A nanobody against the ribonuclease VapC

The starting design is a 115-residue nanobody modelled against a largely helical face of ribonuclease VapC from Hyphomicrobiales. All structures and binding outcomes here are computed predictions, not measurements.

Target sequence: MSRFVVDASIVLKWFFDEGDRAEARALLASGASLLAPTLVQAEVANALWKKKRAGAMTVEDAIHICAQLPPFFQRLFPVEPLLPVAIELSFRLDHAIYDCIYLSLARETDCPFLTADRRLARKAAGERDLPPILSLDHWRP

Starting design: QVQLQESGGGLVQPGGSLRLSCAASGSKTGLISIGWYRQPPGKQREWVATIFMGVIKEYADSVKGRFAISRDNAKNTVYLQMNDLKPEDTAVYYCNAEFKGSESWGQGTQVTVSS

Backbone model:
């Protein structure tokens, strides 16, 4: 029944122990419906490239991780239809477009947005037209 | 929905090796991890090793350096290579598959390490 928009900050915690990995994996295992724009795939791929530079990732494993991502989402949404609202939010919040694409999706689907980005959560707090923005500490009802 | 079948258990002397197999059949959509658990005689089941999303390998401290988990995608099989076996490794070994909102268990395979 629970549906969430999640960004790359949440997805990456499934794989890497940078704090809150157990909670991120609990969300994944919970059966909750996860939504994201297709942008999340590019963001994860870029993070894996950074891990490769640090010696922590092979190209074969990175390809495998990215190929496994789509089944964990109820749907991955194209970016283009999200852009008008994302641009409006980006200008209003004075915040980079990439994060605002996630906010646009959350608004479009009327789903809470889970993110590890506390700065984004604070900027978007009190926006009347947005669903709740939650942290991993508070995703459970 | 996945069905799991373990094999490869048996009797082995201390210092020996065994390779356990977990053959998976059925739908793998939403498969998060496949792993091994064991239940020693008279004790609670304990975690041994996991492959998370086919890539990240994790081990219990008690088996690090001696056990290796691996996957053969062509055969839909996960392996547990157990080296330098000790009497405390004696247990029924279970394969587990974790999905979004559910999990599946195999029936178990007995590993006995005795001199």
């Amino acid at each position: 029944m629970s549906r969430f928009v999640v960004d790359a900050s949440i997805v990456l915690k499934w794989f890497f122990d940078e704090g809150d990995r157990a909670e991120a994996r609990a969300l994944l295992a919970s059966g909750a419906s996860l939504l994201a724009p297709t942008l999340v795939q590019a963001e994860v791929a870029n993070a894996l490239w950074k891990k490769k530079r640090a010696g922590a990732m092979t190209v074969e494993d990175a390809i495998h991780i990215c190929a496994q991502l789509p089944p964990f989402f109820q749907r991955l949404f194209p970016v283009e239809p999200l852009l008008p609202v994302a641009i409006e939010l980006s200008f209003r919040l004075d915040h980079a477009i990439y994060d605002c694409i996630y906010l646009s999706l959350a608004r479009e689907t009327d789903c809470p947005f889970l993110t590890a980005d506390r700065r984004l959560a604070r900027k978007a707090a009190g926006e009347r037209d947005l669903p709740p923005i939650l942290s991993l500490d508070h995703w459970r009802p | 929905q996945v069905q799991l079948q373990e094999s490869g258990g048996g009797l082995v002397q201390p210092g020996g090796s065994l390779r356990l197999s977990c053959a998976a059949s059925g739908s793998k959509t939403g498969l998060i991890s496949i792993g091994w658990y064991r239940q020693p005689p008279g004790k609670q089941r304990e975690w041994v090793a996991t492959i998370f999303m086919g890539v990240i390998k994790e081990y219990a401290d008690s088996v690090k350096g001696r056990f290796a988990i691996s996957r053969d995608n062509a055969k839909n099989t996960v392996y547990l290579q157990m080296n330098d076996l000790k009497p405390e490794d004696t247990a029924v070994y279970y394969c587990n598959a974790e999905f979004k909102g559910s999990e599946s268990w195999g029936q178990g395979t007995q590993v006995t390490v005795s001199s």

Numbering runs sequentially along each chain and follows no antibody scheme. In the binder's CDR2, Phe52 lies against target Trp14, Phe15, Arg25 and Leu28, and Met53 against target Trp14, Phe15 and Phe72. Binder Val55 meets target Asp61, His64 and Ile65, while binder Glu58 forms salt bridges with target Arg21 and Arg25. From CDR1, Ile32 rests on target Leu28, Ala29 and Phe72. In CDR3, Lys100 touches target Gly31 and Phe72 and hydrogen-bonds to the backbone of target Ala32, and Gly101 makes a backbone-to-backbone hydrogen bond with target Ala29.

1. Val55Lys/Ile56Phe/Glu98Gln makes predicted binding much stronger than that of the starting design. Binder Lys55 keeps the valine's contact with target His64 and forms salt bridges with target Glu60 and Asp61. Where binder Ile56 only grazes target Phe15 and Arg25, the phenylalanine settles against target Phe15, Asp61, His64 and Ile65. Binder Gln98 turns a marginal contact with target Ala29 into a firmer one. Elsewhere, binder Met53 gains target Gln68, while binder Phe52 loses target Leu28 and binder Lys100 loses target Gly31. Complementary charge and fuller aromatic packing are plausible reasons for the gain, but the changes arrive together and none can take the credit alone. All three are carried forward.

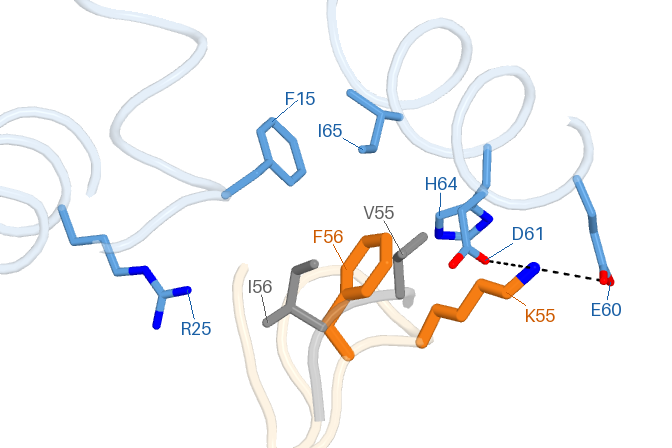
Val55Lys and Ile56Phe, with old side chains in gray and new ones in orange, beside target Phe15, Arg25, Glu60, Asp61, His64 and Ile65 in blue. Each close-up shows one of several predicted models, with close polar atoms joined by dashes; a bond that most other predictions lack is treated as absent in the text.

2. The expected effect of Lys100Arg is that binding gets neither stronger nor weaker than in the best design so far. Like lysine, the arginine bonds to the backbone of target Ala32 and touches target Phe72. It adds a hydrogen bond to the backbone of target Leu28 and contacts with target Gly31 and Leu34, while binder Ile32 loses target Ala29. Either long, basic side chain seems to suit this stretch of backbone, and the added contacts bring no clear benefit. Lys100 stays.

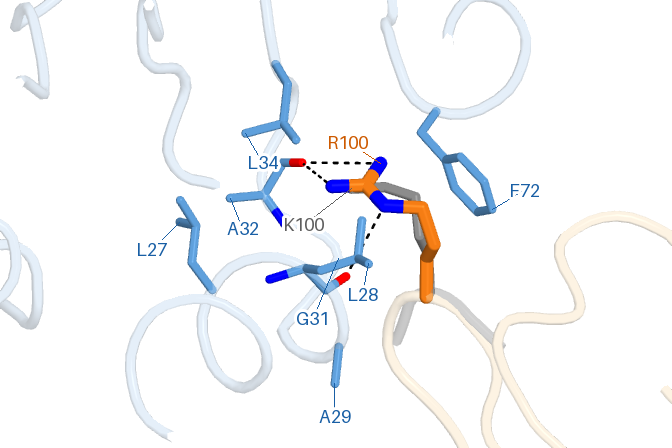
Lys100Arg among target Leu27, Leu28, Ala29, Gly31, Ala32, Leu34 and Phe72.

3. Consider Glu58Asp. Relative to the best design so far, the predicted affinity is lowered. Both acids form salt bridges with target Arg21 and Arg25. Binder Phe52 regains target Leu28 and binder Ile32 loses target Ala29, so the contacts do not clearly explain the decline. Aspartate is one methylene shorter and may reach the arginines with poorer geometry. Glu58 stays.

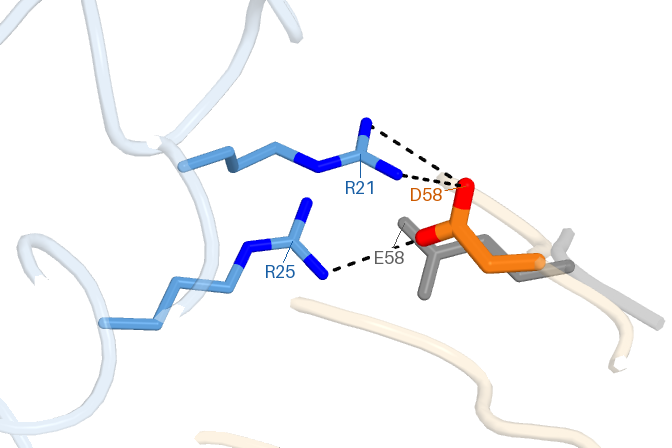
Glu58Asp beside target Arg21 and Arg25.

4. Ile32Tyr, compared with the best design so far, is predicted to reduce affinity sharply. The tyrosine still lies against target Leu28 and Phe72, but trades the isoleucine's packing against target Ala29 for a hydrogen bond to its backbone. Binder Gln98 also loses that alanine, while binder Lys100 and Gly101 gain hydrogen bonds to the target backbone at Phe72 and Leu28, respectively. A large ring with a polar tip may fit this nonpolar patch less well than a compact aliphatic group, whatever hydrogen bonds come with it. Ile32 is retained.

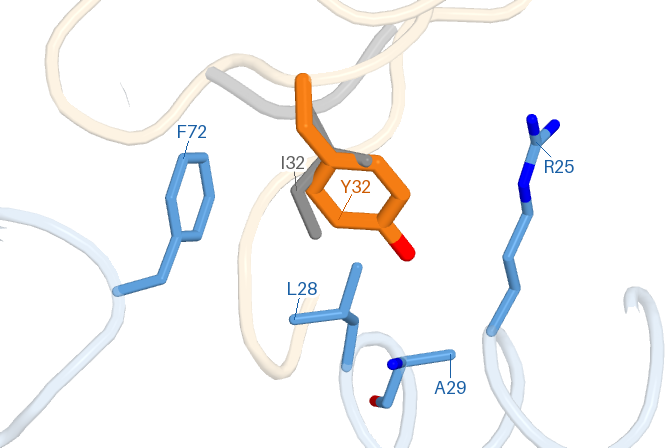
Ile32Tyr with target Arg25, Leu28, Ala29 and Phe72.

5. As I read the prediction, Ile32Asn/Lys55Leu/Gln98Ile is a large loss for binding against the best design so far. The variant cannot be placed reliably on the target, so its contacts are unknown. Asparagine puts a polar amide where isoleucine meets target Leu28, Ala29 and Phe72, leucine removes the charge that pairs with target Glu60 and Asp61, and isoleucine replaces the glutamine beside target Ala29. Any of these could contribute, and none is kept.

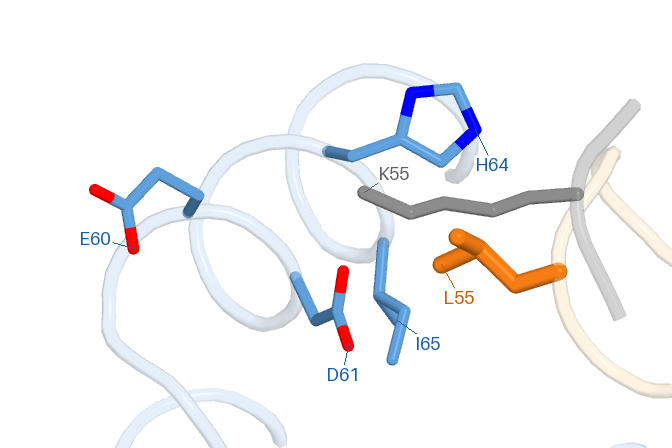
Lys55Leu with target Glu60, Asp61, His64 and Ile65.

6. With Phe56Trp, modelled binding drops below that of the best design so far. Tryptophan touches the same target residues as phenylalanine, namely Phe15, Asp61, His64 and Ile65, and binder Lys55 adds packing against target Asp61. These contacts do not account for the drop. The bulkier indole may simply match the shape of the site less well. Phe56 stays.

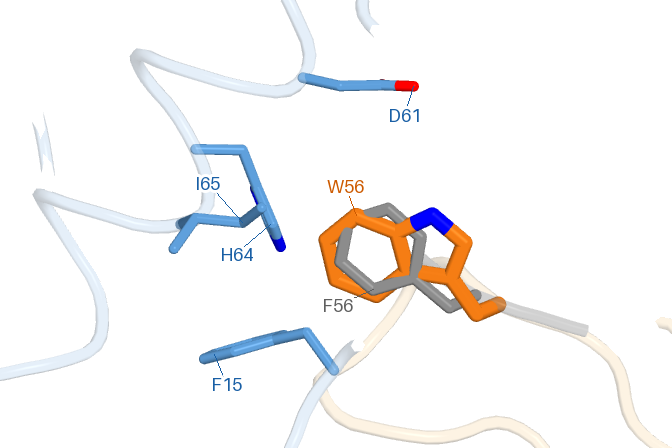
Phe56Trp beside target Phe15, Asp61, His64 and Ile65.

7. Met53Tyr makes predicted binding much weaker. In the best design so far, the methionine lies among target Phe15, Gln68 and Phe72, and its backbone hydrogen-bonds to target His64. The tyrosine variant yields no trustworthy arrangement to compare with this. A reasonable inference is that a slender, flexible side chain can adapt to the target's aromatic rings where a rigid phenol cannot. Met53 is retained.

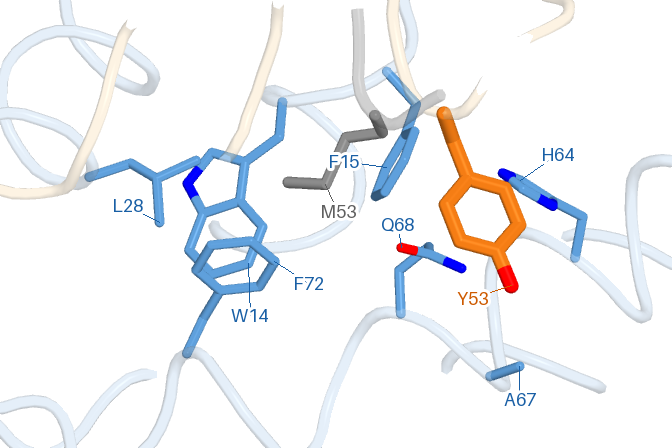
Met53Tyr, with the variant laid onto the earlier design's pose, among target Trp14, Phe15, Leu28, His64, Ala67, Gln68 and Phe72.

8. The expected effect of Phe56Tyr is that binding gets far weaker than in the best design so far. Only a hydroxyl is added to the ring that sits against target Phe15, Asp61, His64 and Ile65, yet the binder's placement becomes uncertain. The ring's tip may have no spare room, or the hydroxyl may be buried without a partner to make up for lost water. The change is dropped.

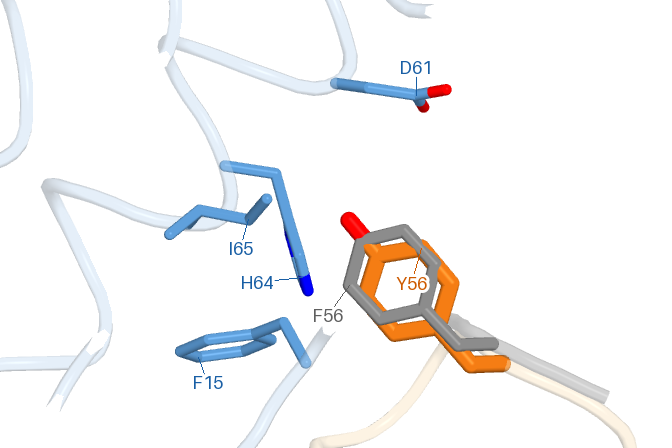
Phe56Tyr with target Phe15, Asp61, His64 and Ile65.

9. Consider Gly30Tyr/Ile32Arg/Lys100Ile. Relative to the best design so far, the computed affinity is greatly lowered, and no dependable model of the complex emerges. Tyrosine adds bulk where binder Gly30 only brushes target Phe72. Arginine brings a charge to the position facing the nonpolar target Leu28, Ala29 and Phe72, and an isoleucine side chain cannot replace the lysine's hydrogen bond to the backbone of target Ala32. The effects cannot be separated, and all three changes are discarded.

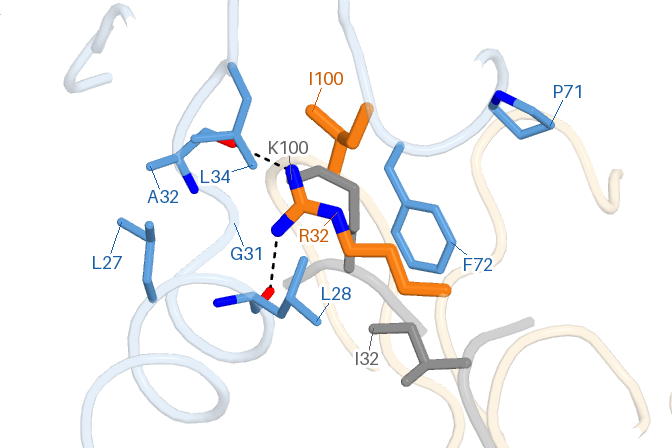
Ile32Arg and Lys100Ile with target Leu27, Leu28, Gly31, Ala32, Leu34, Pro71 and Phe72.

10. Lys55Ile, compared with the best design so far, is predicted to reduce affinity. The isoleucine touches target Asp61, His64 and Ile65, as the starting valine does, but the salt bridges to target Glu60 and Asp61 are gone. Its neighbours loosen too: binder Met53 loses target Gln68, and binder Phe56 loses target Asp61 and His64. This single change suggests that the lysine contributes in its own right, probably by pairing with the acidic patch and helping to seat CDR2. Lys55 stays.

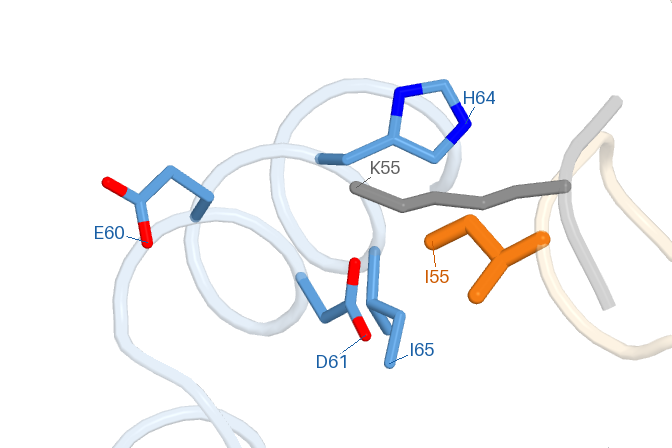
Lys55Ile beside target Glu60, Asp61, His64 and Ile65.

11. As I read the prediction, Gly30Leu is a gain for binding over the best design so far. Glycine hardly reaches target Phe72, whereas leucine rests on both target Pro71 and Phe72. Binder Phe52 recovers target Leu28, and binder Lys100 and Gly101 gain hydrogen bonds to the backbone of target Ser30, although the lysine loses target Phe72. Covering more nonpolar surface probably helps, perhaps along with these adjustments in the other loops. Leu30 is carried forward.

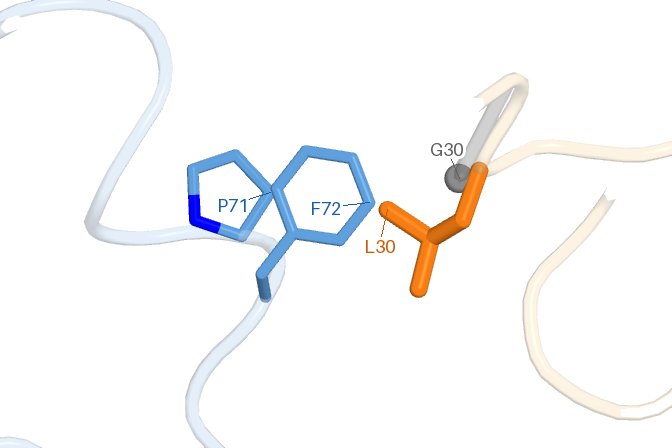
Gly30Leu beside target Pro71 and Phe72.

12. With Phe99Leu, modelled binding rises above that of the best design so far. Both the old and the new residue only skim target Ala29, so direct contact does not explain the gain. The neighbouring binder Lys100 regains target Phe72, which hints that the smaller side chain lets CDR3 settle more favorably. Leu99 is carried forward.

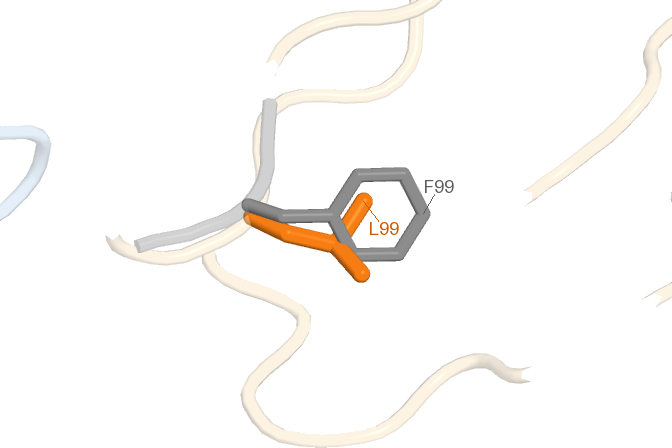
Phe99Leu, with no target residue close enough to be drawn.

13. Leu30Arg leaves predicted binding about the same as in the best design so far. Arginine keeps the leucine's contacts with target Pro71 and Phe72 and adds a hydrogen bond to the proline's backbone. Binder Lys100 also gains a bond to the backbone of target Leu27 and a contact with target Leu34. The arginine's aliphatic stem probably stands in for leucine, while the new hydrogen bonds may only repay the cost of shedding water. Leu30 stays.

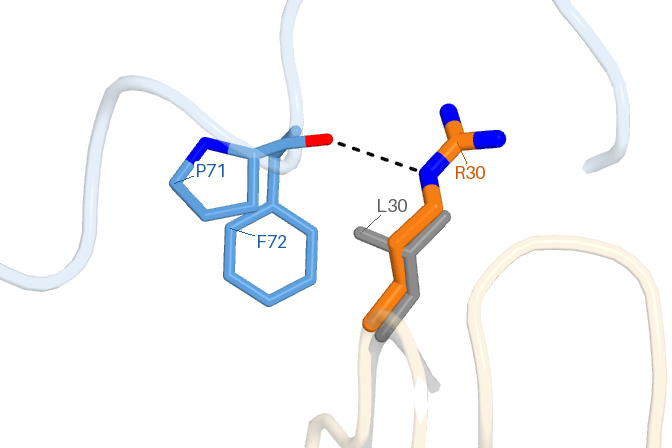
Leu30Arg beside target Pro71 and Phe72.

14. The expected effect of Leu31Asn is that binding gets much weaker than in the best design so far. Binder Leu31 has only a glancing contact with target Phe72, and the variant has no reliable placement, so the interface contacts leave the result unexplained. The leucine may support the shape of CDR1, positioning binder Leu30 and Ile32 on either side of it. Leu31 is retained.

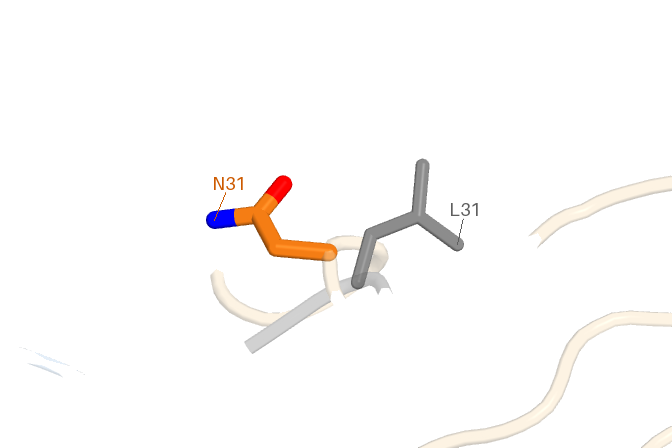
Leu31Asn, with no target residue near enough to be shown.

15. Consider Phe56Arg. Relative to the best design so far, the predicted affinity is greatly lowered. A flexible, charged side chain replaces the ring lying against target Phe15, Asp61, His64 and Ile65, and the complex can no longer be modelled with confidence. Although target Asp61 is nearby, this result, together with those for tryptophan and tyrosine, suggests a site that prefers a nonpolar ring of phenylalanine's size. Phe56 stays.

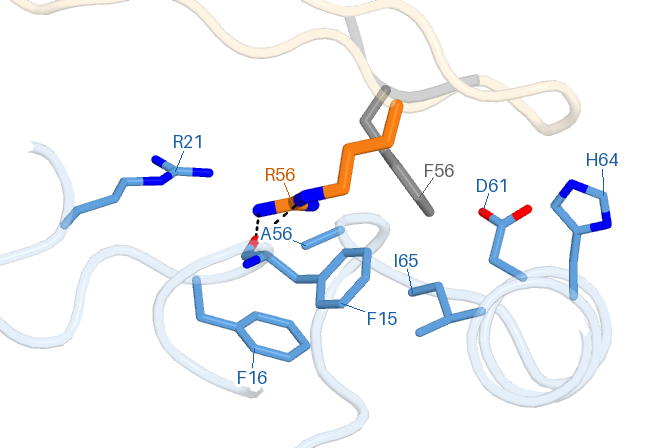
Phe56Arg with target Phe15, Phe16, Arg21, Ala56, Asp61, His64 and Ile65.

The best design overall is variant 12, which carries Gly30Leu/Val55Lys/Ile56Phe/Glu98Gln/Phe99Leu. It is predicted to bind far better than the starting design, and its interface is modelled with confidence.

Final design: QVQLQESGGGLVQPGGSLRLSCAASGSKTLLISIGWYRQPPGKQREWVATIFMGKFKEYADSVKGRFAISRDNAKNTVYLQMNDLKPEDTAVYYCNAQLKGSESWGQGTQVTVSS

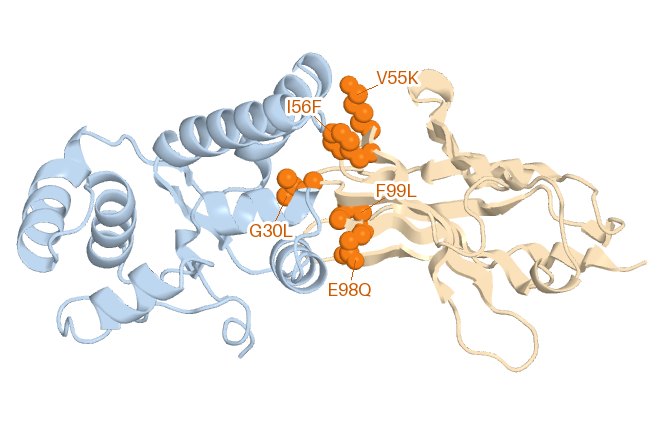
The whole final complex, with the target in pale blue, the binder in pale orange and the side chains that differ from the start as orange spheres.

The predictions favor a binder with closely fitted nonpolar side chains, flanked by complementary charges. In CDR2, that means Met53 against target Phe15, Gln68 and Phe72, and Phe56 against target Phe15, His64 and Ile65. Binder Phe52 covers target Trp14, Phe15 and Leu28, though no variant tests it. The favored charges are binder Lys55 at the acidic patch, paired with target Asp61 in the final design, and binder Glu58 reaching target Arg21 and Arg25.

In CDR1, the predictions favor compact Ile32 on target Leu28, Ala29 and Phe72, and a side chain at position 30 that covers target Pro71 and Phe72, where leucine and arginine serve about equally. In CDR3, they favor lysine or arginine at position 100, bonding alongside Gly101 to the target backbone between Leu28 and Ala32. Leucine is also preferred to the alternatives tried at binder positions 31 and 99, despite little direct contact.

The changes to avoid in the binder are tyrosine at 32 or 53, a larger or more polar side chain at 56, loss of the positive charge at 55, a shorter acid at 58 and asparagine at 31. On this surface, predicted binding appears to depend more on how well each side chain fits than on added bulk or extra hydrogen bonds.